Student: How can a nanobody grip a largely helical surface where acidic, basic and greasy side chains lie close together? The target is a helix-turn-helix domain-containing protein from Escherichia coli.

Its sequence is: IRLLTIKEILQYIEDNLDIYNIDIDSLVTRSGYSRRNLQLLFKRFVGMPVGKYIRLRRVSRSAVLLRLTNLPLSVISTTLCYDSQQTFTREFKKHTGYTPKQYRENKVWVFHNISGPRTVHQEFEAPDFSYFD

The starting nanobody is: QVQLVETGGGLVQPGGSLRLSCTASGFTYIIKESYWVRQAPGKGLEWLSGIKERSGTTSYARSVKGRFTISRDNAKNTLYLQMNSLQPDDTAVYFCVKDTWEPLGPQTKLYWGQGTQVTVSS

Backbone model:
Amino acid sequence: IRLLTIKEILQYIEDNLDIYNIDIDSLVTRSGYSRRNLQLLFKRFVGMPVGKYIRLRRVSRSAVLLRLTNLPLSVISTTLCYDSQQTFTREFKKHTGYTPKQYRENKVWVFHNISGPRTVHQEFEAPDFSYFD
Amino acid sequence: QVQLVETGGGLVQPGGSLRLSCTASGFTYIIKESYWVRQAPGKGLEWLSGIKERSGTTSYARSVKGRFTISRDNAKNTLYLQMNSLQPDDTAVYFCVKDTWEPLGPQTKLYWGQGTQVTVSS
């Protein structure tokens, strides 16, 4: 088995975030790197340990679902392969400063790791349709 | 520069059908998942459907499952939403949303279209 490039490892993580709870052991097995060399690779090219990258990526994806959907928190937690809703809440608050419920209910808050389209108005206000009917 | 353009909206009678299209251009990063969301007058955003870019796995909100179908044509870089059995409460602006990520970082970027109006009334 050949060694994967950093891009291939990142793609593997991205493809599997919502399939199972990825840990460093699964990446060691998949990538062909030792645990130590995998961490060195991530620090060099990504600037953080691989575990932290995965957790932040998962939080970023959950923030998208919280803002875009009305999915129950339990469904979001299960979809993104958190061990429990309690773990999801703890991790989300750790990295964002808000619980998932608070984040969803804060209509004016923009999570720093998630950006909207070109105008802020599309994120915070519905278009006004009353003038056309 | 990234653009998402929705088309296919319009006025339709109850029970009718429409097919929305969302054509993407200018993307230089990896699209993870594409979504359809809508916003009815005076209401918040409602997620309707999603399709994962690599696996093609689709998902639907309960309110539209069985009536709406998400699909795509990668050769045309176009996302579709087939909407059948439309009802007056499906009246809304419909948006195409793409969740992307840049390699080498954990952040997500969302890209939104301008929206297309769907009105269901007799």

Tutor: It has to cover nonpolar surface while leaving charged groups a partner or access to water. All the structures and binding outcomes here come from computation, and none from measurement. Numbering runs sequentially along each chain, without an antibody scheme.

At the start, the binder's CDR1 loop meets target Glu14, Arg61 and Leu68, while CDR2 forms salt bridges with target Asp15 and Asp18. CDR3 spreads across the helices bearing target Leu10 and Arg57. Each variant is compared with the template, meaning the best design so far.

Student: What does K32R do in CDR1?

Tutor: It scores far above the start and becomes the template. The lysine lies against target Glu14 and Arg61 and hydrogen-bonds to the Glu14 backbone. Arginine forms a salt bridge with Glu14, which plausibly outweighs its closeness to the positive target Arg57. The binder also shifts, pairing its Asp99 with Arg57, so the benefit may be partly indirect.

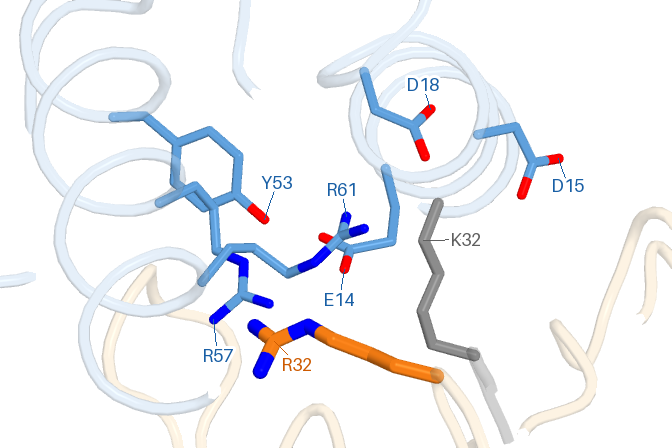
K32R is shown with the old side chain gray, the new one orange, and target residues including Glu14, Arg57 and Arg61 blue. Dashes in these pictures mark polar contacts in a single prediction; only those that persist from model to model count as bonds in the text.

Student: And P106E, in CDR3?

Tutor: Predicted binding is greatly reduced. Proline nestles among target Met48, Tyr53, Leu56 and Arg57, with backbone hydrogen bonds to Arg57 and Ser60. The glutamate variant cannot be placed reliably. Losing the ring probably costs both fit and loop rigidity, and a charge suits this mostly nonpolar patch poorly.

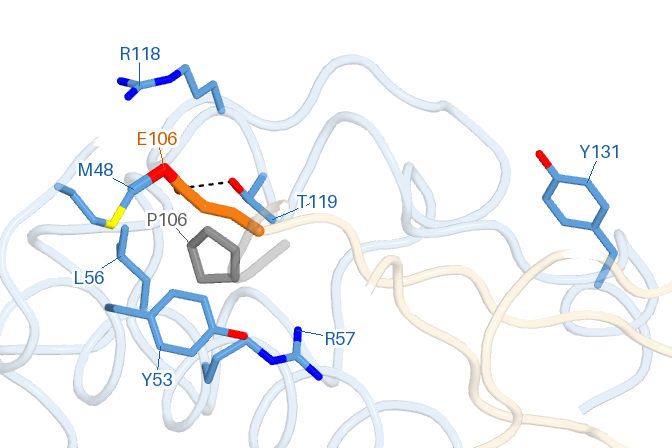
P106E is shown with target Met48, Tyr53, Leu56 and Arg57.

Student: What about reversing a CDR1 charge with E33K?

Tutor: That is far inferior by the score. Binder Glu33 only grazes target Arg61 in the template, yet lysine leaves the binding arrangement uncertain. So faint a contact explains little, though repulsion from the target's nearby arginines is a reasonable guess.

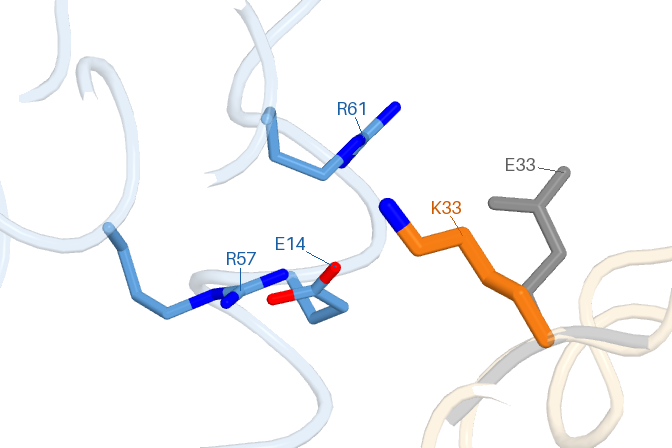
E33K is laid onto the earlier design's pose beside target Glu14, Arg57 and Arg61.

Student: How does W101D+G105V fare in CDR3?

Tutor: The pair is predicted to be very harmful. Binder Trp101 covers target Leu10, Gln11 and Glu14 and hydrogen-bonds to Tyr53, while binder Gly105 brushes target Val46 and Tyr53. No dependable pose emerges for the variant. Aspartate might repel Glu14, or valine might strain the loop, but their effects cannot be separated.

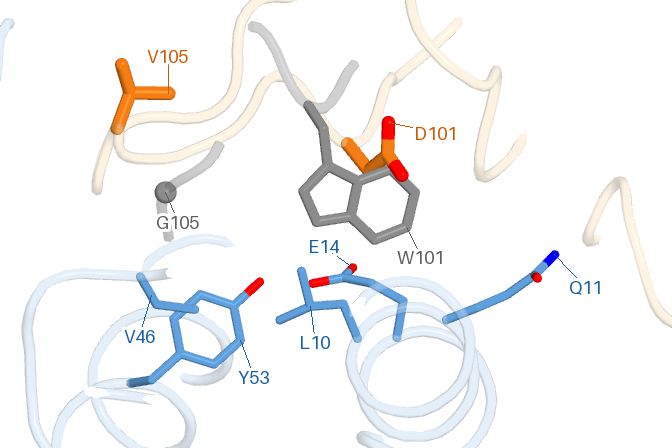
W101D+G105V is shown with target Leu10, Gln11, Glu14, Val46 and Tyr53.

Student: And I30Y+W101V, spanning CDR1 and CDR3?

Tutor: Predicted binding is improved, and both replacements join the template. Binder Ile30 rests on target Lys7, whereas tyrosine lies along target Gln11 and Glu14 and hydrogen-bonds to Asp15. Valine gives up the tryptophan's bond to target Tyr53 and sits against Glu14 and Arg57. The binder resettles, returning its Tyr35 to target Leu68. Neither replacement earns the credit alone, but a large ring at binder position 101 appears dispensable here.

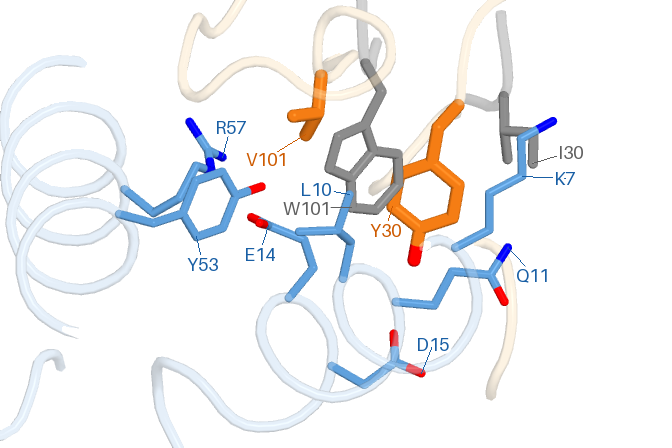
I30Y+W101V is shown with target Lys7, Gln11, Glu14, Asp15, Tyr53 and Arg57.

Student: What happens with P106L?

Tutor: It scores far below the template. Proline still sits against target Met48, Tyr53 and Leu56, its backbone bonded to Arg57, while the leucine variant has no trustworthy placement. Since a greasy side chain fares badly as well as a charged one, proline's shape and backbone constraint are probably what matter.

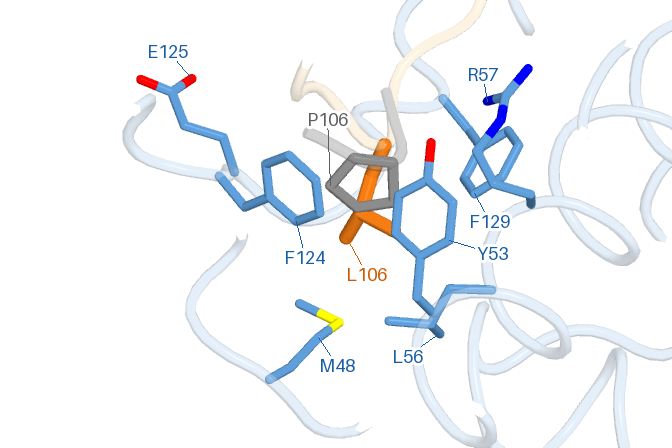
P106L is shown with target Met48, Tyr53, Leu56, Arg57 and Phe129.

Student: How about T108F, further along CDR3?

Tutor: Predicted binding is sharply reduced. Threonine hydrogen-bonds to target Arg57. Phenylalanine loses that bond and, in an altered pose, contacts target Ser60, Ala63, Val64 and Ala126. The added packing, even with new salt bridges elsewhere, apparently cannot make up for a small polar side chain.

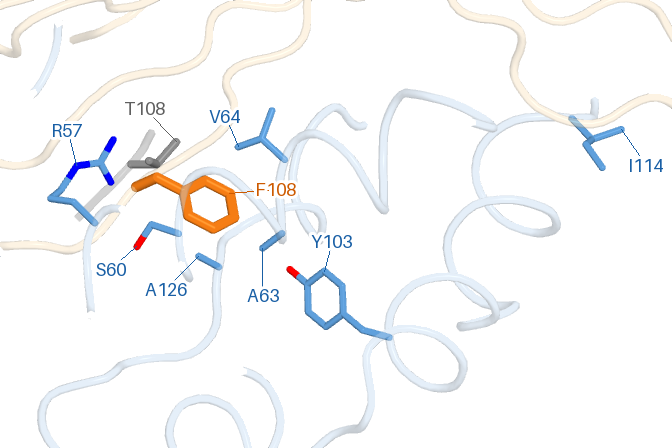
T108F is shown with target Arg57, Ser60, Ala63, Val64 and Ala126.

Student: What does L104G do in the same loop?

Tutor: It is predicted to be harmless, scoring about level, and the template keeps leucine. Contact with target Ile6 gives way to a backbone hydrogen bond with target Tyr131 as the binder moves. One interaction may offset the other, or neither may contribute much.

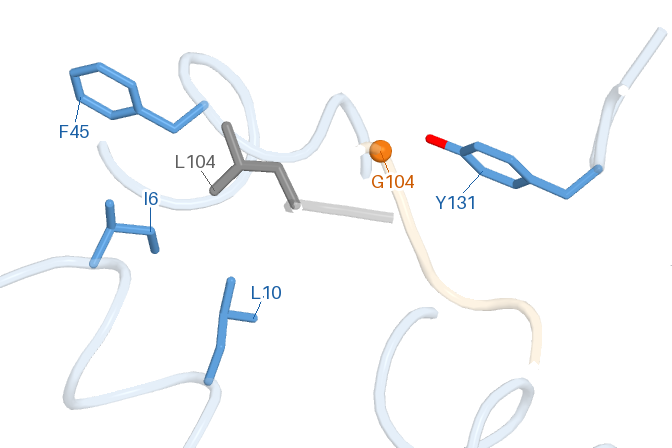
L104G is shown with target Ile6, Leu10, Phe45 and Tyr131.

Student: And G105T, next door?

Tutor: This variant is superior by the score and becomes the template. Threonine, like glycine, only skims target Tyr53, so its own contacts do not explain the gain. Binder Pro106 now also leans on target Arg57, suggesting that a less flexible neighbour helps seat it.

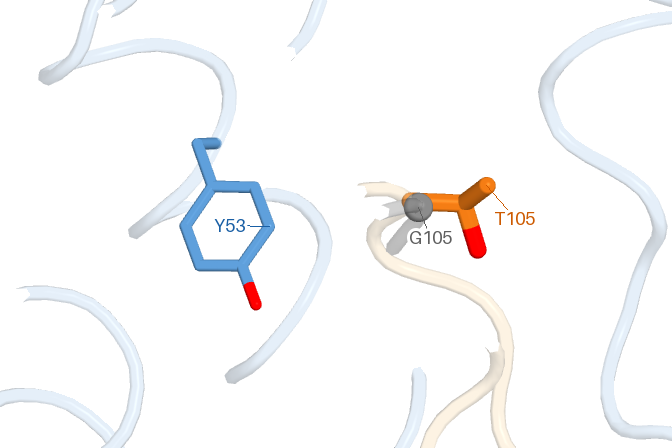
G105T is shown with target Tyr53.

Student: What comes of Y29E+L110W, in CDR1 and CDR3?

Tutor: Together they score far below the template. Binder Tyr29 lightly touches target Lys7, and glutamate finds no lasting partner. Binder Leu110 rests on target Phe124, whereas tryptophan lies among target residues including Ala63, Val64, Arg67 and Tyr103 in a changed pose. Its bulk may displace the loop, though the glutamate could share the blame.

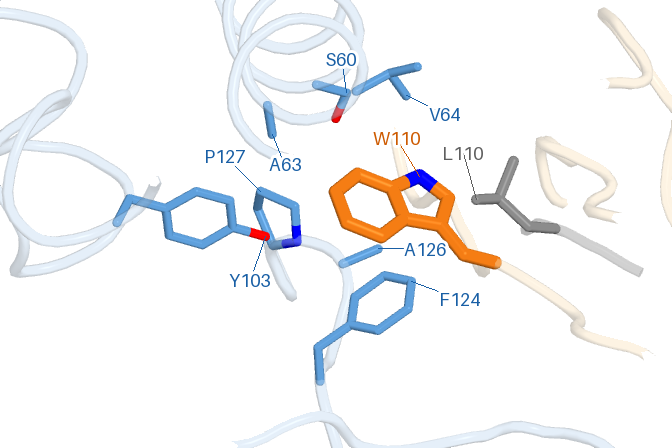
L110W is shown with target Ala63, Val64, Tyr103, Phe124 and Ala126.

Student: How does Q107D do in CDR3?

Tutor: It is predicted to be harmful. Glutamine hydrogen-bonds to the backbone of Pro127, in a target loop. Aspartate is shorter and cannot donate that bond, which likely explains the loss. The pose moves, and the new acid makes only glancing contact with target Arg57.

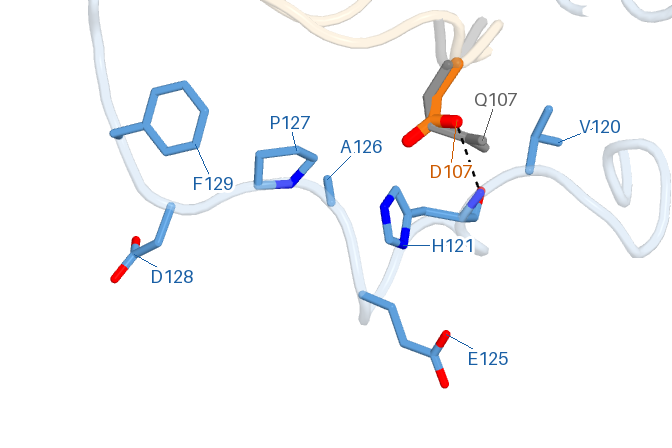
Q107D is shown with target Ala126, Pro127, Asp128 and Phe129.

Student: What about L110H?

Tutor: Predicted binding is much reduced. Leucine makes a nonpolar contact with target Phe124, and with histidine the complex has no convincing arrangement. This single replacement shows that the position is sensitive. Along with the tryptophan variant, it suggests that an aliphatic side chain fits better than a ring.

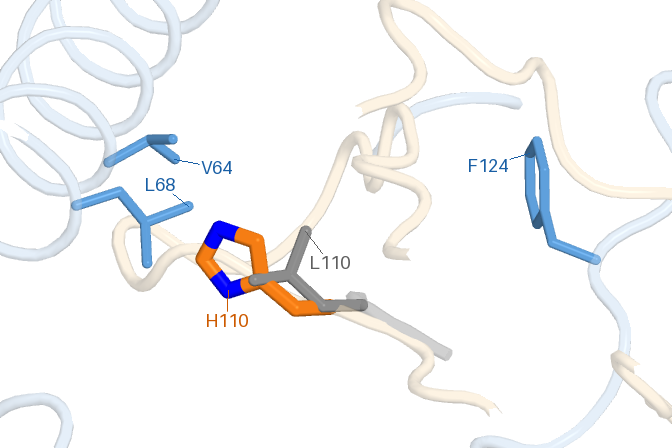
L110H is shown with target Val64, Leu68 and Phe124.

Student: And T108Q?

Tutor: It is inferior by the score. In this template, threonine hydrogen-bonds to target Arg57 and Ser60. Glutamine keeps the Arg57 bond but trades the Ser60 bond for one to the backbone of target Arg61, and the binder shifts. As phenylalanine also scores lower, the site seems to prefer a short side chain with a hydroxyl.

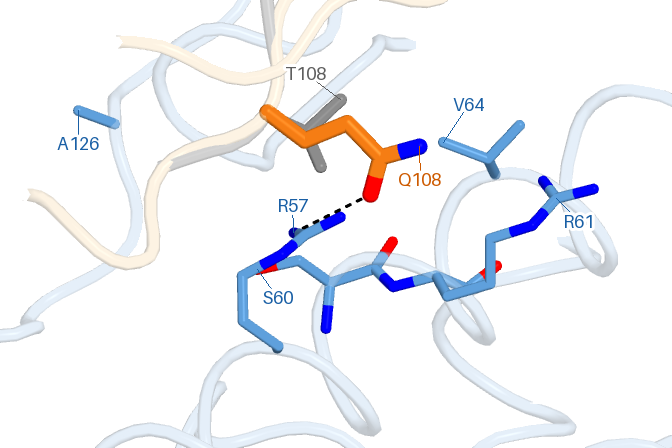
T108Q is shown with target Arg57, Ser60, Arg61 and Val64.

Student: What does D99I do at the base of CDR3?

Tutor: It is predicted to be strongly harmful. Aspartate makes only marginal contact with target Val64 here, yet the isoleucine variant cannot be positioned with confidence. That contact does not account for the drop. Aspartate pairs with target Arg61 or Arg57 in earlier templates, so it may balance their charge, or it may support the loop's shape.

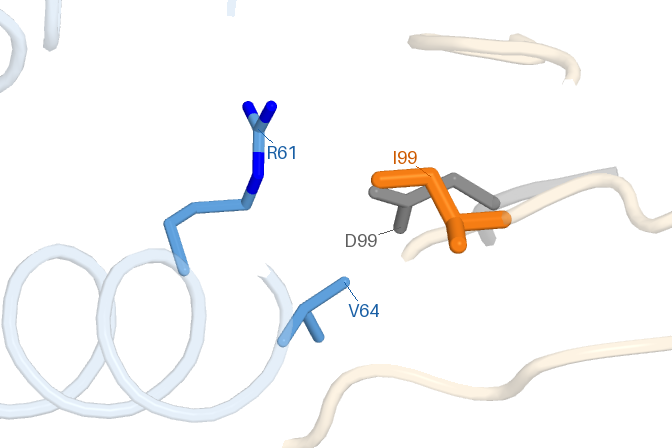
D99I is shown with target Arg61 and Val64.

Student: How does Y30S fare in CDR1?

Tutor: It scores below the template. Tyrosine by now only brushes target Gln11, and serine holds no steady contact. The binder moves, and its framework Trp47 loses its packing against target Leu68. The larger side chain may help set the orientation, although its direct contact says little.

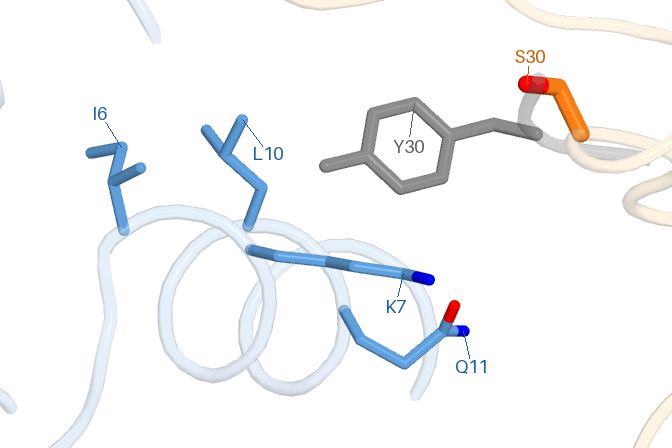
Y30S is shown with target Ile6, Lys7, Leu10 and Gln11.

Student: Where does that leave the design?

Tutor: The overall best carries I30Y+K32R+W101V+G105T. It scores far above the start, and its interface is predicted with confidence.

Its sequence is: QVQLVETGGGLVQPGGSLRLSCTASGFTYYIRESYWVRQAPGKGLEWLSGIKERSGTTSYARSVKGRFTISRDNAKNTLYLQMNSLQPDDTAVYFCVKDTVEPLTPQTKLYWGQGTQVTVSS

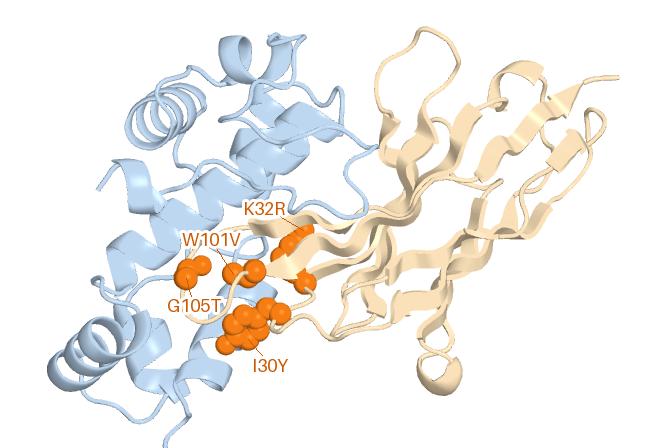
The whole final complex is shown with the target pale blue, the binder pale orange, and side chains that differ from the start as orange spheres.

Student: What does this target want from a binder?

Tutor: The predictions favor a closely fitted CDR3. That means proline at 106 against target Met48, Tyr53, Leu56, Arg57 and Phe129, and a hydrogen-bond donor at 107 that reaches the backbone of target Pro127. It also means a small hydroxyl side chain at 108 for target Arg57 and Ser60, and leucine at 110 for target Phe124. In the same loop, threonine is preferred to glycine at 105, while 104 tolerates losing its side chain.

Facing the target's acids, they favor arginine at binder position 32 for Glu14, and binder Tyr30 together with Val101. Binder Arg54 and Lys52 pair with target Asp15 and Asp18, and binder Tyr35, Trp47 and Trp112 gather around target Leu68, though no variant tests those positions.

The predictions argue against replacing binder Pro106, enlarging Thr108, putting a ring at 110, reversing the charge of Glu33 or making Asp99 greasy. A side chain with little direct contact can still matter, and extra contacts bought with bulk do not by themselves improve predicted binding.